# Nanobody mutations against Pcc1

The target is the transcription factor Pcc1 from Thalassiosirophycidae: MSTKDDGVDRQYKCTIHLALPSAQCAQHLRDVISVDKEISDKVVKTISVVKSDEVVEGEEPSEARVLRIQFEATDAKMLRVSVSTTYDMMNVALKCFAEFGA

The starting nanobody, numbered sequentially like the target, is: QVQLVESGGGLVQAGGSLRLSCAASERLSSFLILGWFRQAPGKEREFVAAISRIDGSIDYADSVKGRFTISRDNNKNTISLQMNSLKPEDTAVYYCAASYFYGEGIPEEFFNHWGQGTQVTVSS

Co-folded model of the target and the binder:
Amino acid sequence: MSTKDDGVDRQYKCTIHLALPSAQCAQHLRDVISVDKEISDKVVKTISVVKSDEVVEGEEPSEARVLRIQFEATDAKMLRVSVSTTYDMMNVALKCFAEFGA
Amino acid sequence: QVQLVESGGGLVQAGGSLRLSCAASERLSSFLILGWFRQAPGKEREFVAAISRIDGSIDYADSVKGRFTISRDNNKNTISLQMNSLKPEDTAVYYCAASYFYGEGIPEEFFNHWGQGTQVTVSS
Repeated sequence: MSTKDDGVDRQYKCTIHLALPSAQCAQHLRDVISVDKEISDKVVKTISVVKSDEVVEGEEPSEARVLRIQFEATDAKMLRVSVSTTYDMMNVALKCFAEFGA
Repeated sequence: QVQLVESGGGLVQAGGSLRLSCAASERLSSFLILGWFRQAPGKEREFVAAISRIDGSIDYADSVKGRFTISRDNNKNTISLQMNSLKPEDTAVYYCAASYFYGEGIPEEFFNHWGQGTQVTVSS
């Protein structure tokens, strides 16, 4: 829950995805990321947990275990920094989940 | 732990064809992107082809477009690389790779699951 509707034009957009071992892991990571405070009004992140079958033909429905993050930014530099930082955070989380063996 | 195993490499004459397969120790549905890379002697590893499980998009390196085709097999636990019109420059060790990430700007280091490789040698 980090959507901001303040009329600011954030025309640069990007979407990234991460597959997690379970829906519970995906929900936990979403909750952790959602408590991060945004320092800049130039970037808005919208975080949701989705099913992998929403984007894959022919797969059986599965539990929602894909974390989707949609970025909207006022300029390309802020978008790149936000996306890169988020990838780094998600990679750390993946290593933690692998260590615990879920 | 995920293990990826390539097969189908070998020696072939220029103009010939080979089909590589990649099998995983767990379901490939765990990954969002699956692909092939190759490394020729004395060169850096380079991208060959990838398929996304999010939107089904397929991407090829310019050097292989029109000659190579990546696909998922019907059992959905293997991916394949059909290589046609092979050239001596295609000689390399071919690696299967996978990532839990998909999206614009994904860093290469996030392909953190790799096979041991299969040798493809194309003689003139």

All structures and changes in binding described here are computed predictions, not measurements.

## Design 1: D55Y

Problem. Binder D55, in CDR2, has no steady contact with the target. Is D55Y predicted to bind worse than its parent, the starting nanobody?

Solution. Yes, worse, so the parent stays. The variant cannot be placed reliably on the target, and the contacts do not explain why.

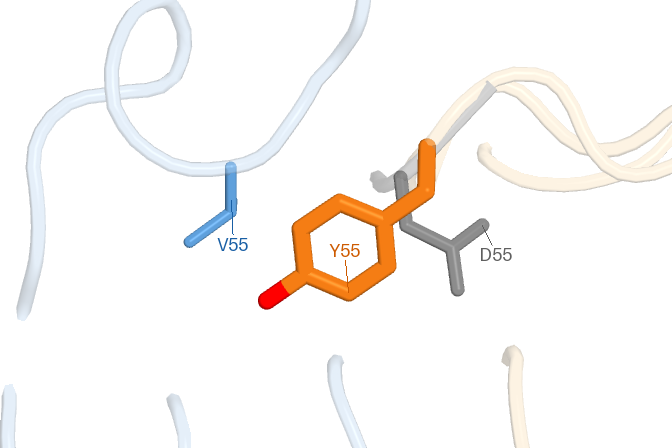
D55Y beside target V55, with the old side chain gray, the new one orange and the target blue. Throughout, dashed lines are the polar contacts of just the one model drawn; the text goes by what most predictions agree on, which may be fewer bonds.

## Design 2: Y102E

Problem. Binder Y102, in CDR3, forms a backbone-to-backbone hydrogen bond with H17 on a target strand. With Y102E, would you expect a stronger or weaker binder?

Solution. Stronger, by prediction, and this becomes the parent. E102 keeps the backbone bond and adds another hydrogen bond to H17, while binder L32 loses target V66. A flexible polar side chain probably partners the histidine better than the tyrosine ring does.

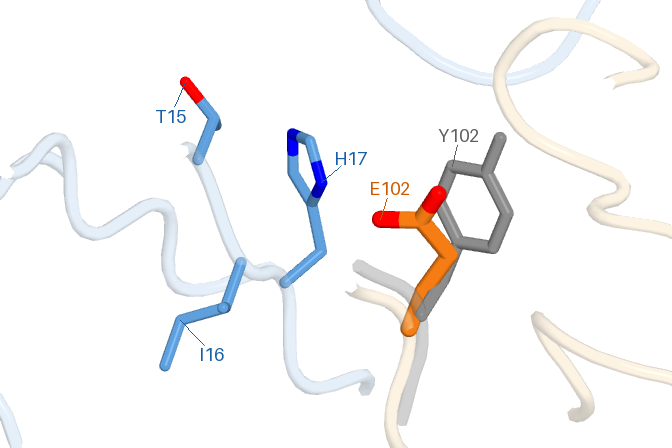
Y102E with target T15, I16 and H17.

## Design 3: R53V

Problem. Binder R53, in CDR2, rests against target V56 and forms a salt bridge with E59, both loop residues. Does R53V strengthen the predicted hold?

Solution. No, predicted binding stays roughly where it was, and R53 is kept. V53 only grazes target S52 and E54, while binder Y100 gains packing against target A19 and L94. The salt bridge may be worth little, as is common for exposed charge pairs.

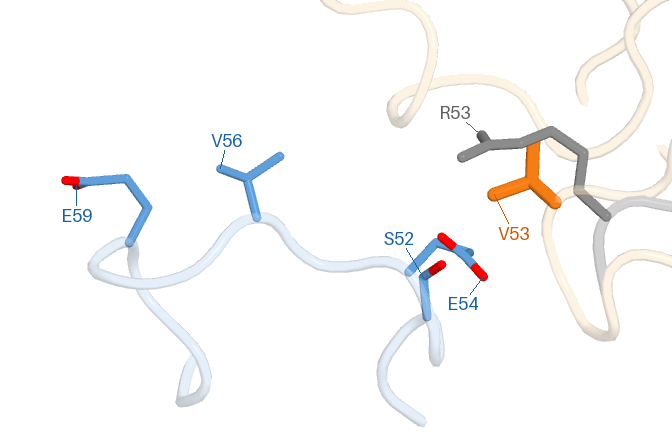
R53V with target S52, E54, V56 and E59.

## Design 4: F101L

Problem. Binder F101, in CDR3, lies against the target's strand residue L18 and helix residues Y87, M90, N91 and L94. What is the likely effect of F101L?

Solution. A large predicted gain, and F101L joins Y102E in the parent. L101 touches just L18 and Y87. Binder I106 leaves Y87, but Y100 packs against target A19, F110 reaches M90, and E109 hydrogen-bonds to N91. The smaller hydrophobic side chain probably lets the rest of CDR3 settle closer.

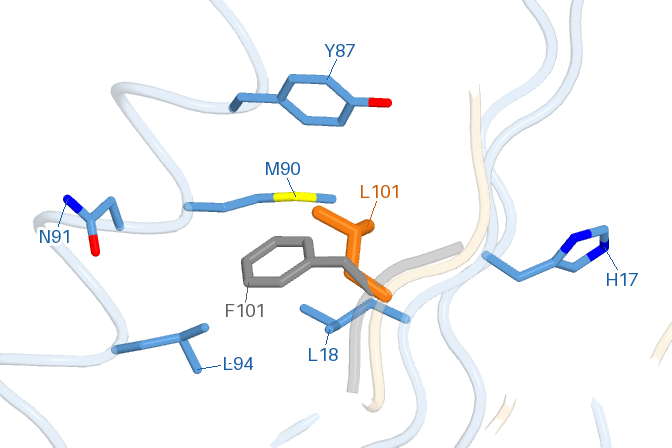
F101L with target H17, L18, Y87, M90, N91 and L94.

## Design 5: R53H

Problem. In this parent, binder R53 still pairs with target E59. Is R53H predicted to bind worse?

Solution. No, the two are predicted to be comparable, and the parent is unchanged. H53 gives up the salt bridge and merely brushes target V56, again suggesting that the charge pair is dispensable.

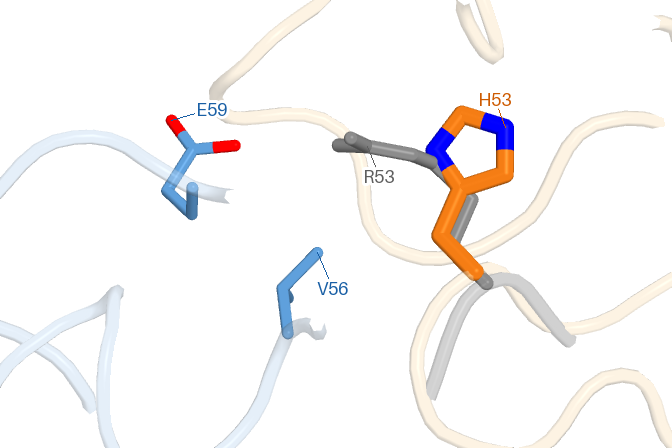
R53H with target V56 and E59.

## Design 6: L32A

Problem. Binder L32, in CDR1, packs against target H17, L18 and A19. Would you expect L32A to make a stronger or weaker binder?

Solution. Much weaker, by prediction, so L32 stays. No reliable binding arrangement emerges. Alanine is probably too short to cover this stretch of strand as leucine does.

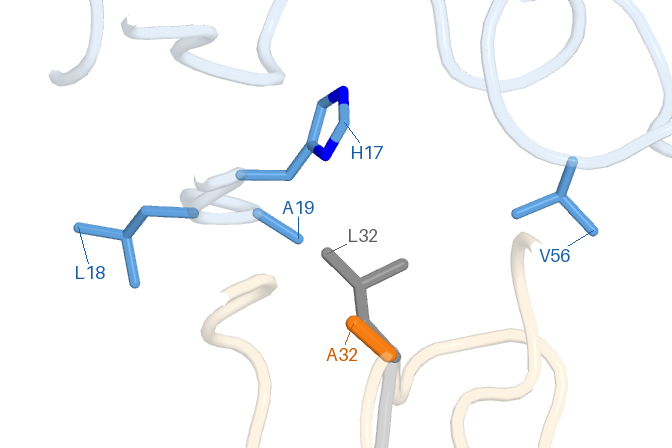
L32A, laid onto the parent's pose, with target H17, L18, A19 and V56.

## Design 7: R53K

Problem. Binder R53 bridges to target E59, and lysine carries the same charge. Does R53K strengthen the modelled hold?

Solution. No, modelled binding hardly moves, and the parent stands. K53 rests on target V56 without forming the salt bridge. With valine, histidine and lysine all tolerated, this position seems undemanding.

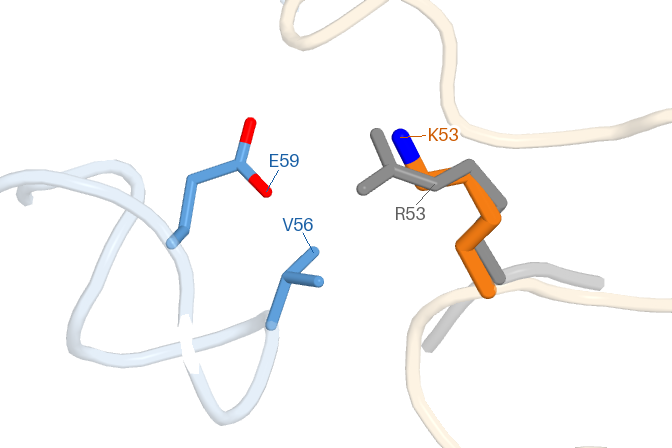
R53K with target V56 and E59.

## Design 8: F110H

Problem. Binder F110, in CDR3, covers Y87, M90, N91 and L94 on the target helix. What is the likely effect of F110H?

Solution. A large predicted loss, so F110 remains. H110 packs only against N91. Binder I106 replaces P107 against target Y87, and E109 loses its bond to N91. A smaller, more polar ring seems a poor cover for this largely hydrophobic surface.

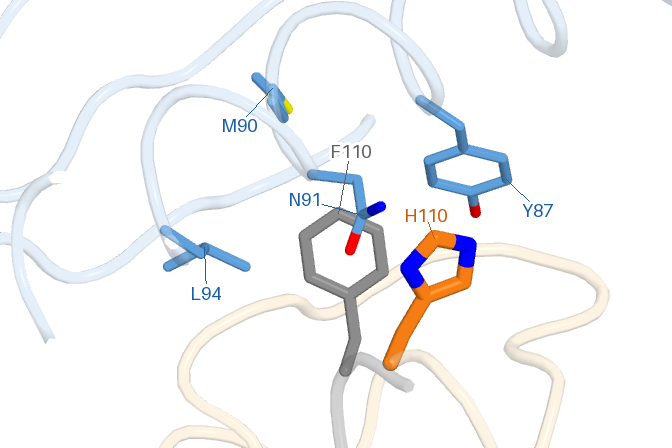
F110H with target Y87, M90, N91 and L94.

## Design 9: G105V

Problem. Binder G105, in CDR3, makes only glancing contact with target Y87. Is G105V predicted to bind worse than the parent?

Solution. No, they are comparable in the prediction, and G105 is kept. Valine likewise only skims Y87. The hydrogen bond from binder E109 to target N91 disappears, which suggests that it matters little.

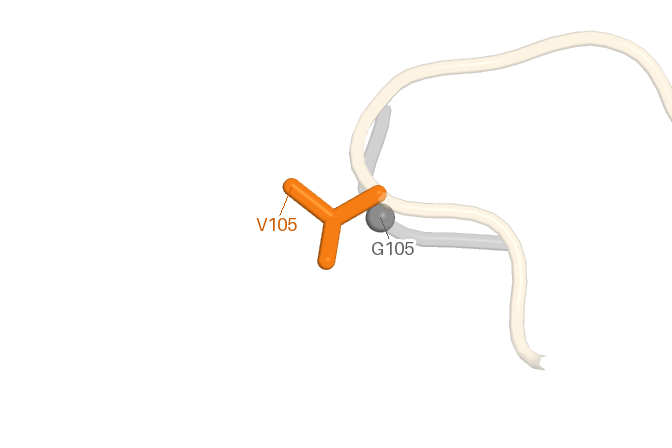
G105V, with no target residue close enough to be drawn.

## Design 10: F110N

Problem. Binder F110 lies across target Y87, M90, N91 and L94. With F110N, would you expect stronger or weaker binding?

Solution. Far weaker predicted binding, and the parent stays. N110 makes no lasting contact, binder P107 leaves target Y87, and the bond from E109 to target N91 goes. As with histidine, the likely cause is lost hydrophobic cover on the helix.

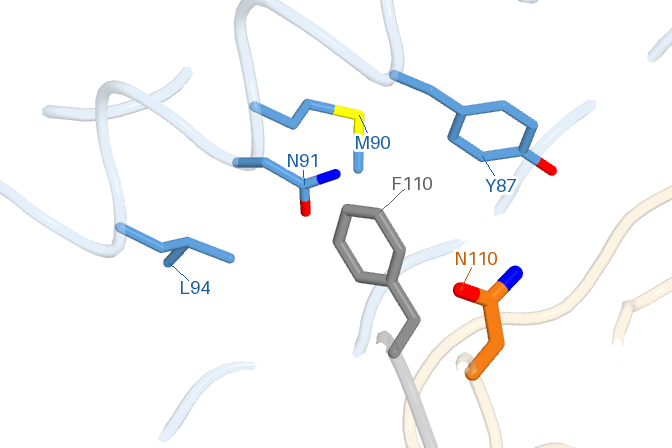
F110N with target Y87, M90, N91 and L94.

## Design 11: E102Y

Problem. Binder E102 holds target H17 through a backbone pairing and a further hydrogen bond. Does E102Y strengthen the predicted hold?

Solution. No, predicted binding gets much weaker, so E102 stays. Tyrosine retains only the backbone pairing, and binder E109 lets go of target N91. Together with Design 2, this suggests that the additional bond to H17 is valuable.

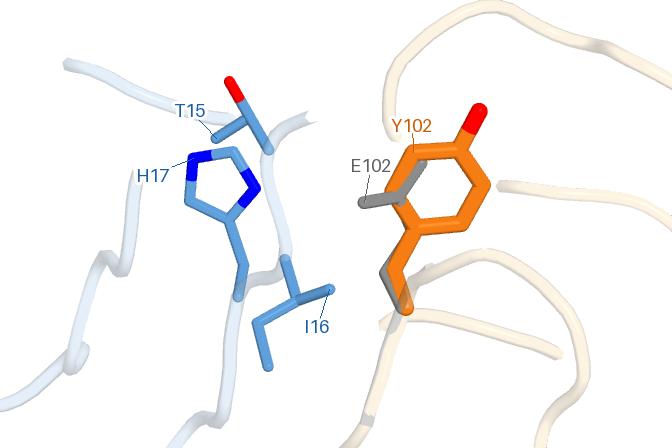
E102Y with target T15, I16 and H17.

## Design 12: G103N

Problem. Binder G103, in CDR3, lightly touches target T15, I16 and Y87. What is the likely effect of G103N?

Solution. A large loss is predicted, and G103 is retained. N103 grazes T15 and I16, and the nanobody shifts. Binder E104 loses its backbone hydrogen bond to target Y87, E109 its bond to N91, and F110 its packing on M90. The loop may need glycine's small size or backbone freedom here.

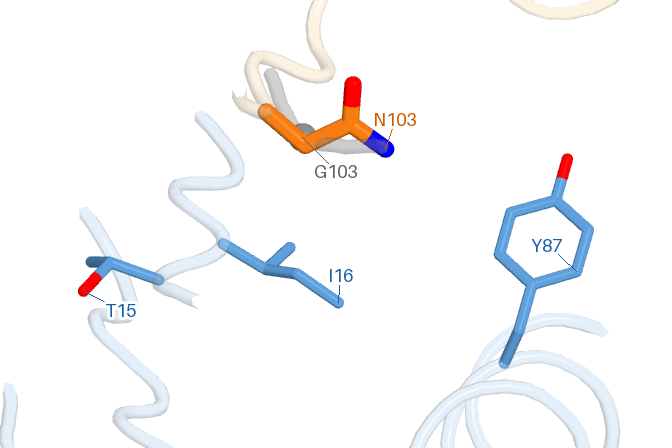
G103N with target T15, I16 and Y87.

## Design 13: L101R

Problem. Binder L101 nestles against target L18 and Y87. Is L101R predicted to bind worse than the parent?

Solution. Yes, far worse, and L101 stays. The prediction finds no dependable placement. Arginine would bring a long, charged side chain into a hydrophobic site, probably at a high cost in lost hydration.

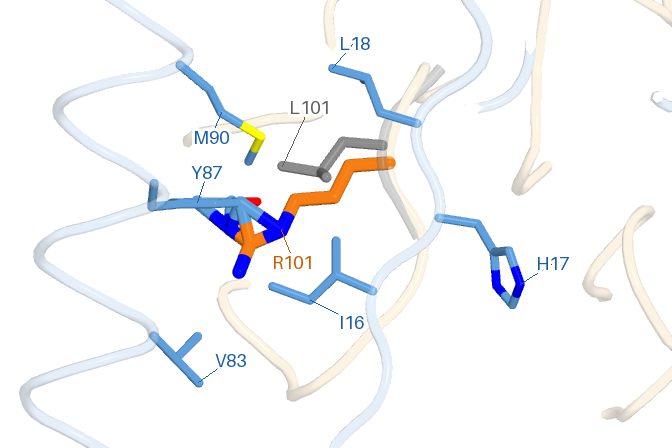
L101R with target I16, H17, L18, V83, Y87 and M90.

## Design 14: R53V+E102Q+F110W

Problem. Binder R53 pairs with target E59, E102 bonds to H17, and F110 covers Y87, M90, N91 and L94. Would you expect R53V+E102Q+F110W to bind more strongly or more weakly?

Solution. More strongly, by prediction, and all three mutations enter the parent. V53 packs against target V56, and Q102 preserves the bonding to H17 without a charge. W110 keeps M90, N91 and L94 and trades Y87 for L18, while binder E109 loses its bond to N91. A larger ring spanning helix and strand may help, but no single mutation can be credited.

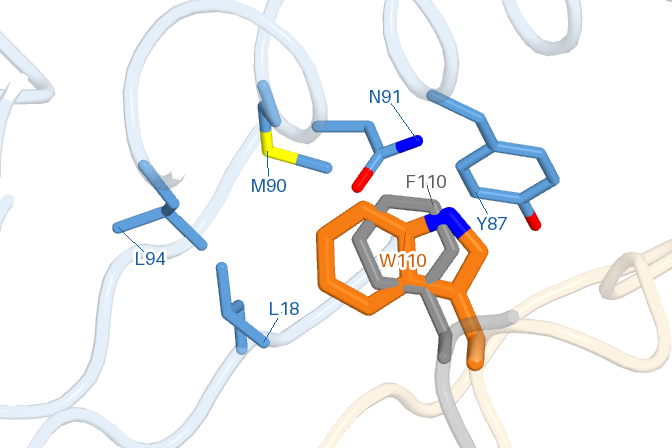
F110W with target L18, Y87, M90, N91 and L94.

## Design 15: I54H

Problem. Binder I54, in CDR2, packs against target H17 and V55. Does I54H strengthen the predicted hold?

Solution. No, predicted binding falls sharply, so I54 is kept. The nanobody moves, and H54 rests on target E54 instead. Binder L101 gains target M90, but V53 leaves V56, Q102 loses its extra bond to H17, and E104 its backbone bond to Y87. Isoleucine's nonpolar packing probably helps set the nanobody's orientation.

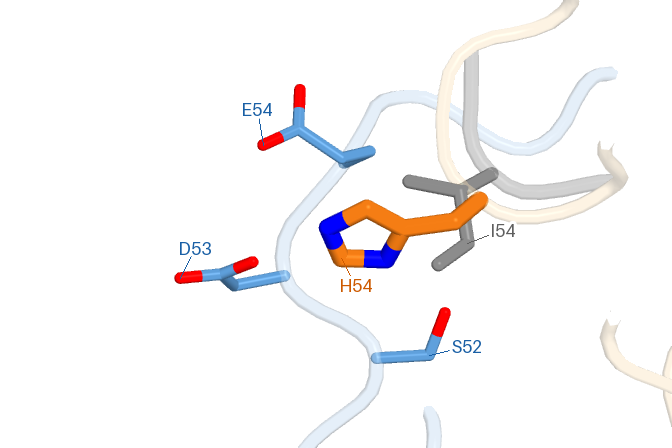
I54H with target S52, D53 and E54, the old binder laid onto the new pose.

## Design 16: S30I+L101F+G103I

Problem. Binder S30, in CDR1, has no steady contact, L101 packs against target L18 and Y87, and G103 skims T15, I16 and Y87. What is the likely effect of S30I+L101F+G103I?

Solution. A large predicted loss, and none is kept. The variant has no convincing position on the target. Added bulk at 101 and 103 would fit the earlier results as a cause, though this design cannot separate the three mutations.

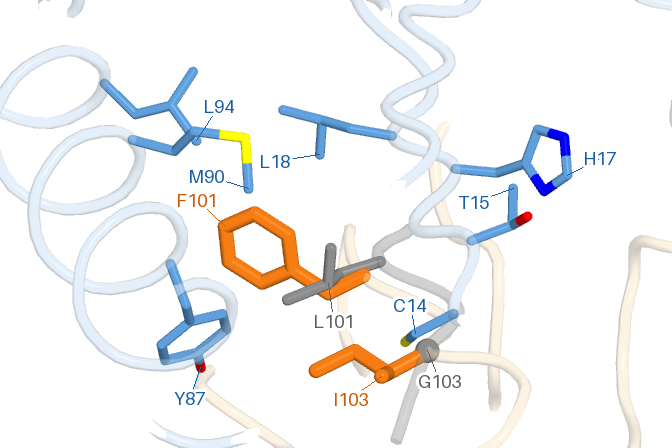
L101F and G103I with target C14, T15, H17, L18, Y87, M90 and L94.

## Design 17: L32S+Y100L+P107I

Problem. Binder L32 covers target H17, L18 and A19. In CDR3, Y100 packs against A19 and pairs with its backbone, and P107 rests on target Y87. Is L32S+Y100L+P107I predicted to bind worse?

Solution. Yes, far worse, and the parent stands. S32 hydrogen-bonds to the A19 backbone, L100 only brushes the strand, and I107 has no stable contact. In the shifted pose, binder L101 gains target M90, but V53 and I54 leave the target's V56 and V55, and Q102 loses its extra bond to H17. Several supports go at once, so the blame cannot be assigned.

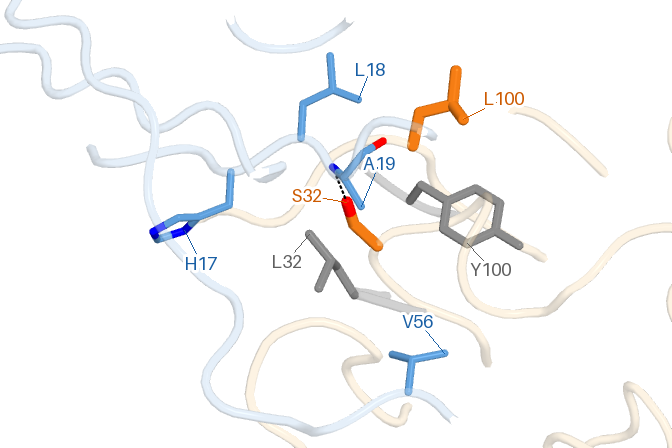
L32S and Y100L with target H17, L18, A19 and V56.

## Design 18: L101F

Problem. Binder L101 touches target L18 and Y87, now with W110 also against L18. With L101F alone, would you expect a stronger or weaker binder?

Solution. Much weaker, by prediction, so L101 remains. F101 adds target M90 and L94, binder W110 gains Y87, and L32 gains V66. However, the pose shifts, binder V53 and I54 lose the target's V56 and V55, and E104 loses its backbone bond to Y87. Phenylalanine touches more, but its bulk seems to unseat the rest of the interface.

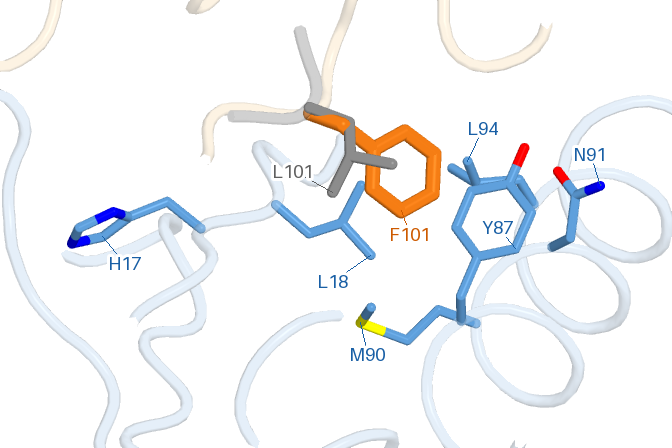
L101F with target H17, L18, Y87, M90, N91 and L94.

## Design 19: P107D

Problem. Binder P107 lies against the target's Y87. Does P107D strengthen the predicted hold?

Solution. No, predicted binding gets far weaker, and P107 stays. D107 finds no steady partner and the nanobody shifts. Binder S29 gains a backbone hydrogen bond to target R65, L32 reaches V66, and R72 forms a salt bridge with E54. Meanwhile binder V53 and I54 leave the target's V56 and V55, and Q102 loses its extra bond to H17. Proline probably both packs against the tyrosine and stiffens CDR3.

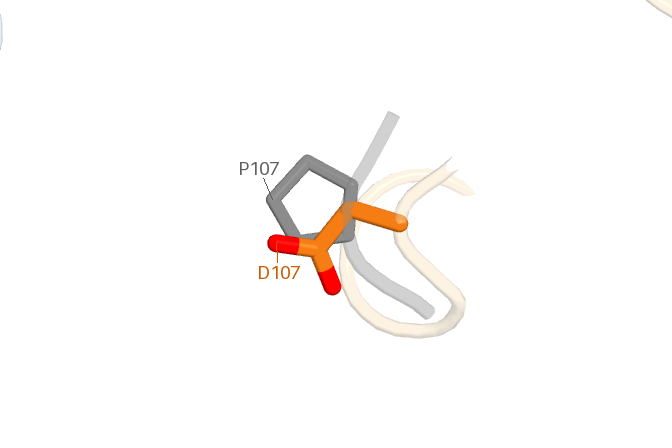
P107D, the old binder laid onto the new pose, with no target residue close enough to be drawn.

## The final design

The best overall is Design 14, which carries R53V+F101L+Y102Q+F110W relative to the start. It is predicted to bind far better than the starting nanobody, with a confidently modelled interface.

Its sequence is: QVQLVESGGGLVQAGGSLRLSCAASERLSSFLILGWFRQAPGKEREFVAAISVIDGSIDYADSVKGRFTISRDNNKNTISLQMNSLKPEDTAVYYCAASYLQGEGIPEEWFNHWGQGTQVTVSS

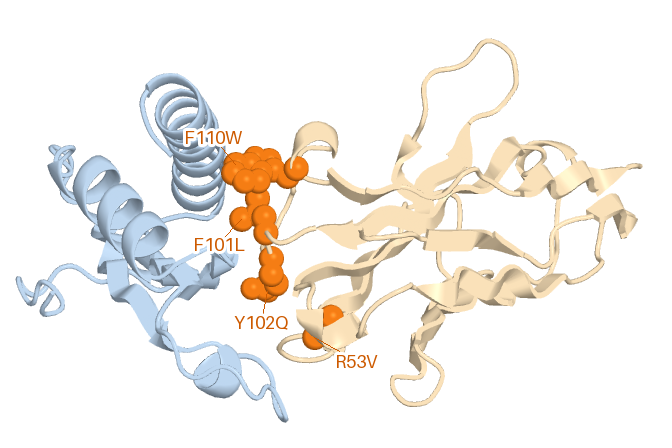
The final complex, with the target pale blue, the binder pale orange and side chains that differ from the start as orange spheres.

## What Pcc1 wants from a binder

The predictions favor a binder that pairs with the target strand at H17 to A19 and covers the neighboring helix at Y87, M90, N91 and L94. Along the strand, binder Y100 and residue 102 supply backbone hydrogen bonds. Position 102 does best with a polar side chain that also bonds to H17, as glutamate and glutamine do. Binder L32 and I54 add nonpolar packing.

Between target L18 and Y87, the predictions favor leucine at binder 101. Against the helix, they favor a large hydrophobic aromatic at 110, phenylalanine or tryptophan, along with proline at 107. Glycine at 103 appears to help the E104 backbone reach target Y87. Binder positions 53 and 105 tolerate the changes tried, and the salt bridge to target E59 seems optional.

The predictions disfavor phenylalanine or arginine at binder 101, smaller polar residues at 110, tyrosine at 55 or 102, alanine at 32, histidine at 54, asparagine at 103 and aspartate at 107. New contacts do not make up for disturbing the fit along the strand and helix.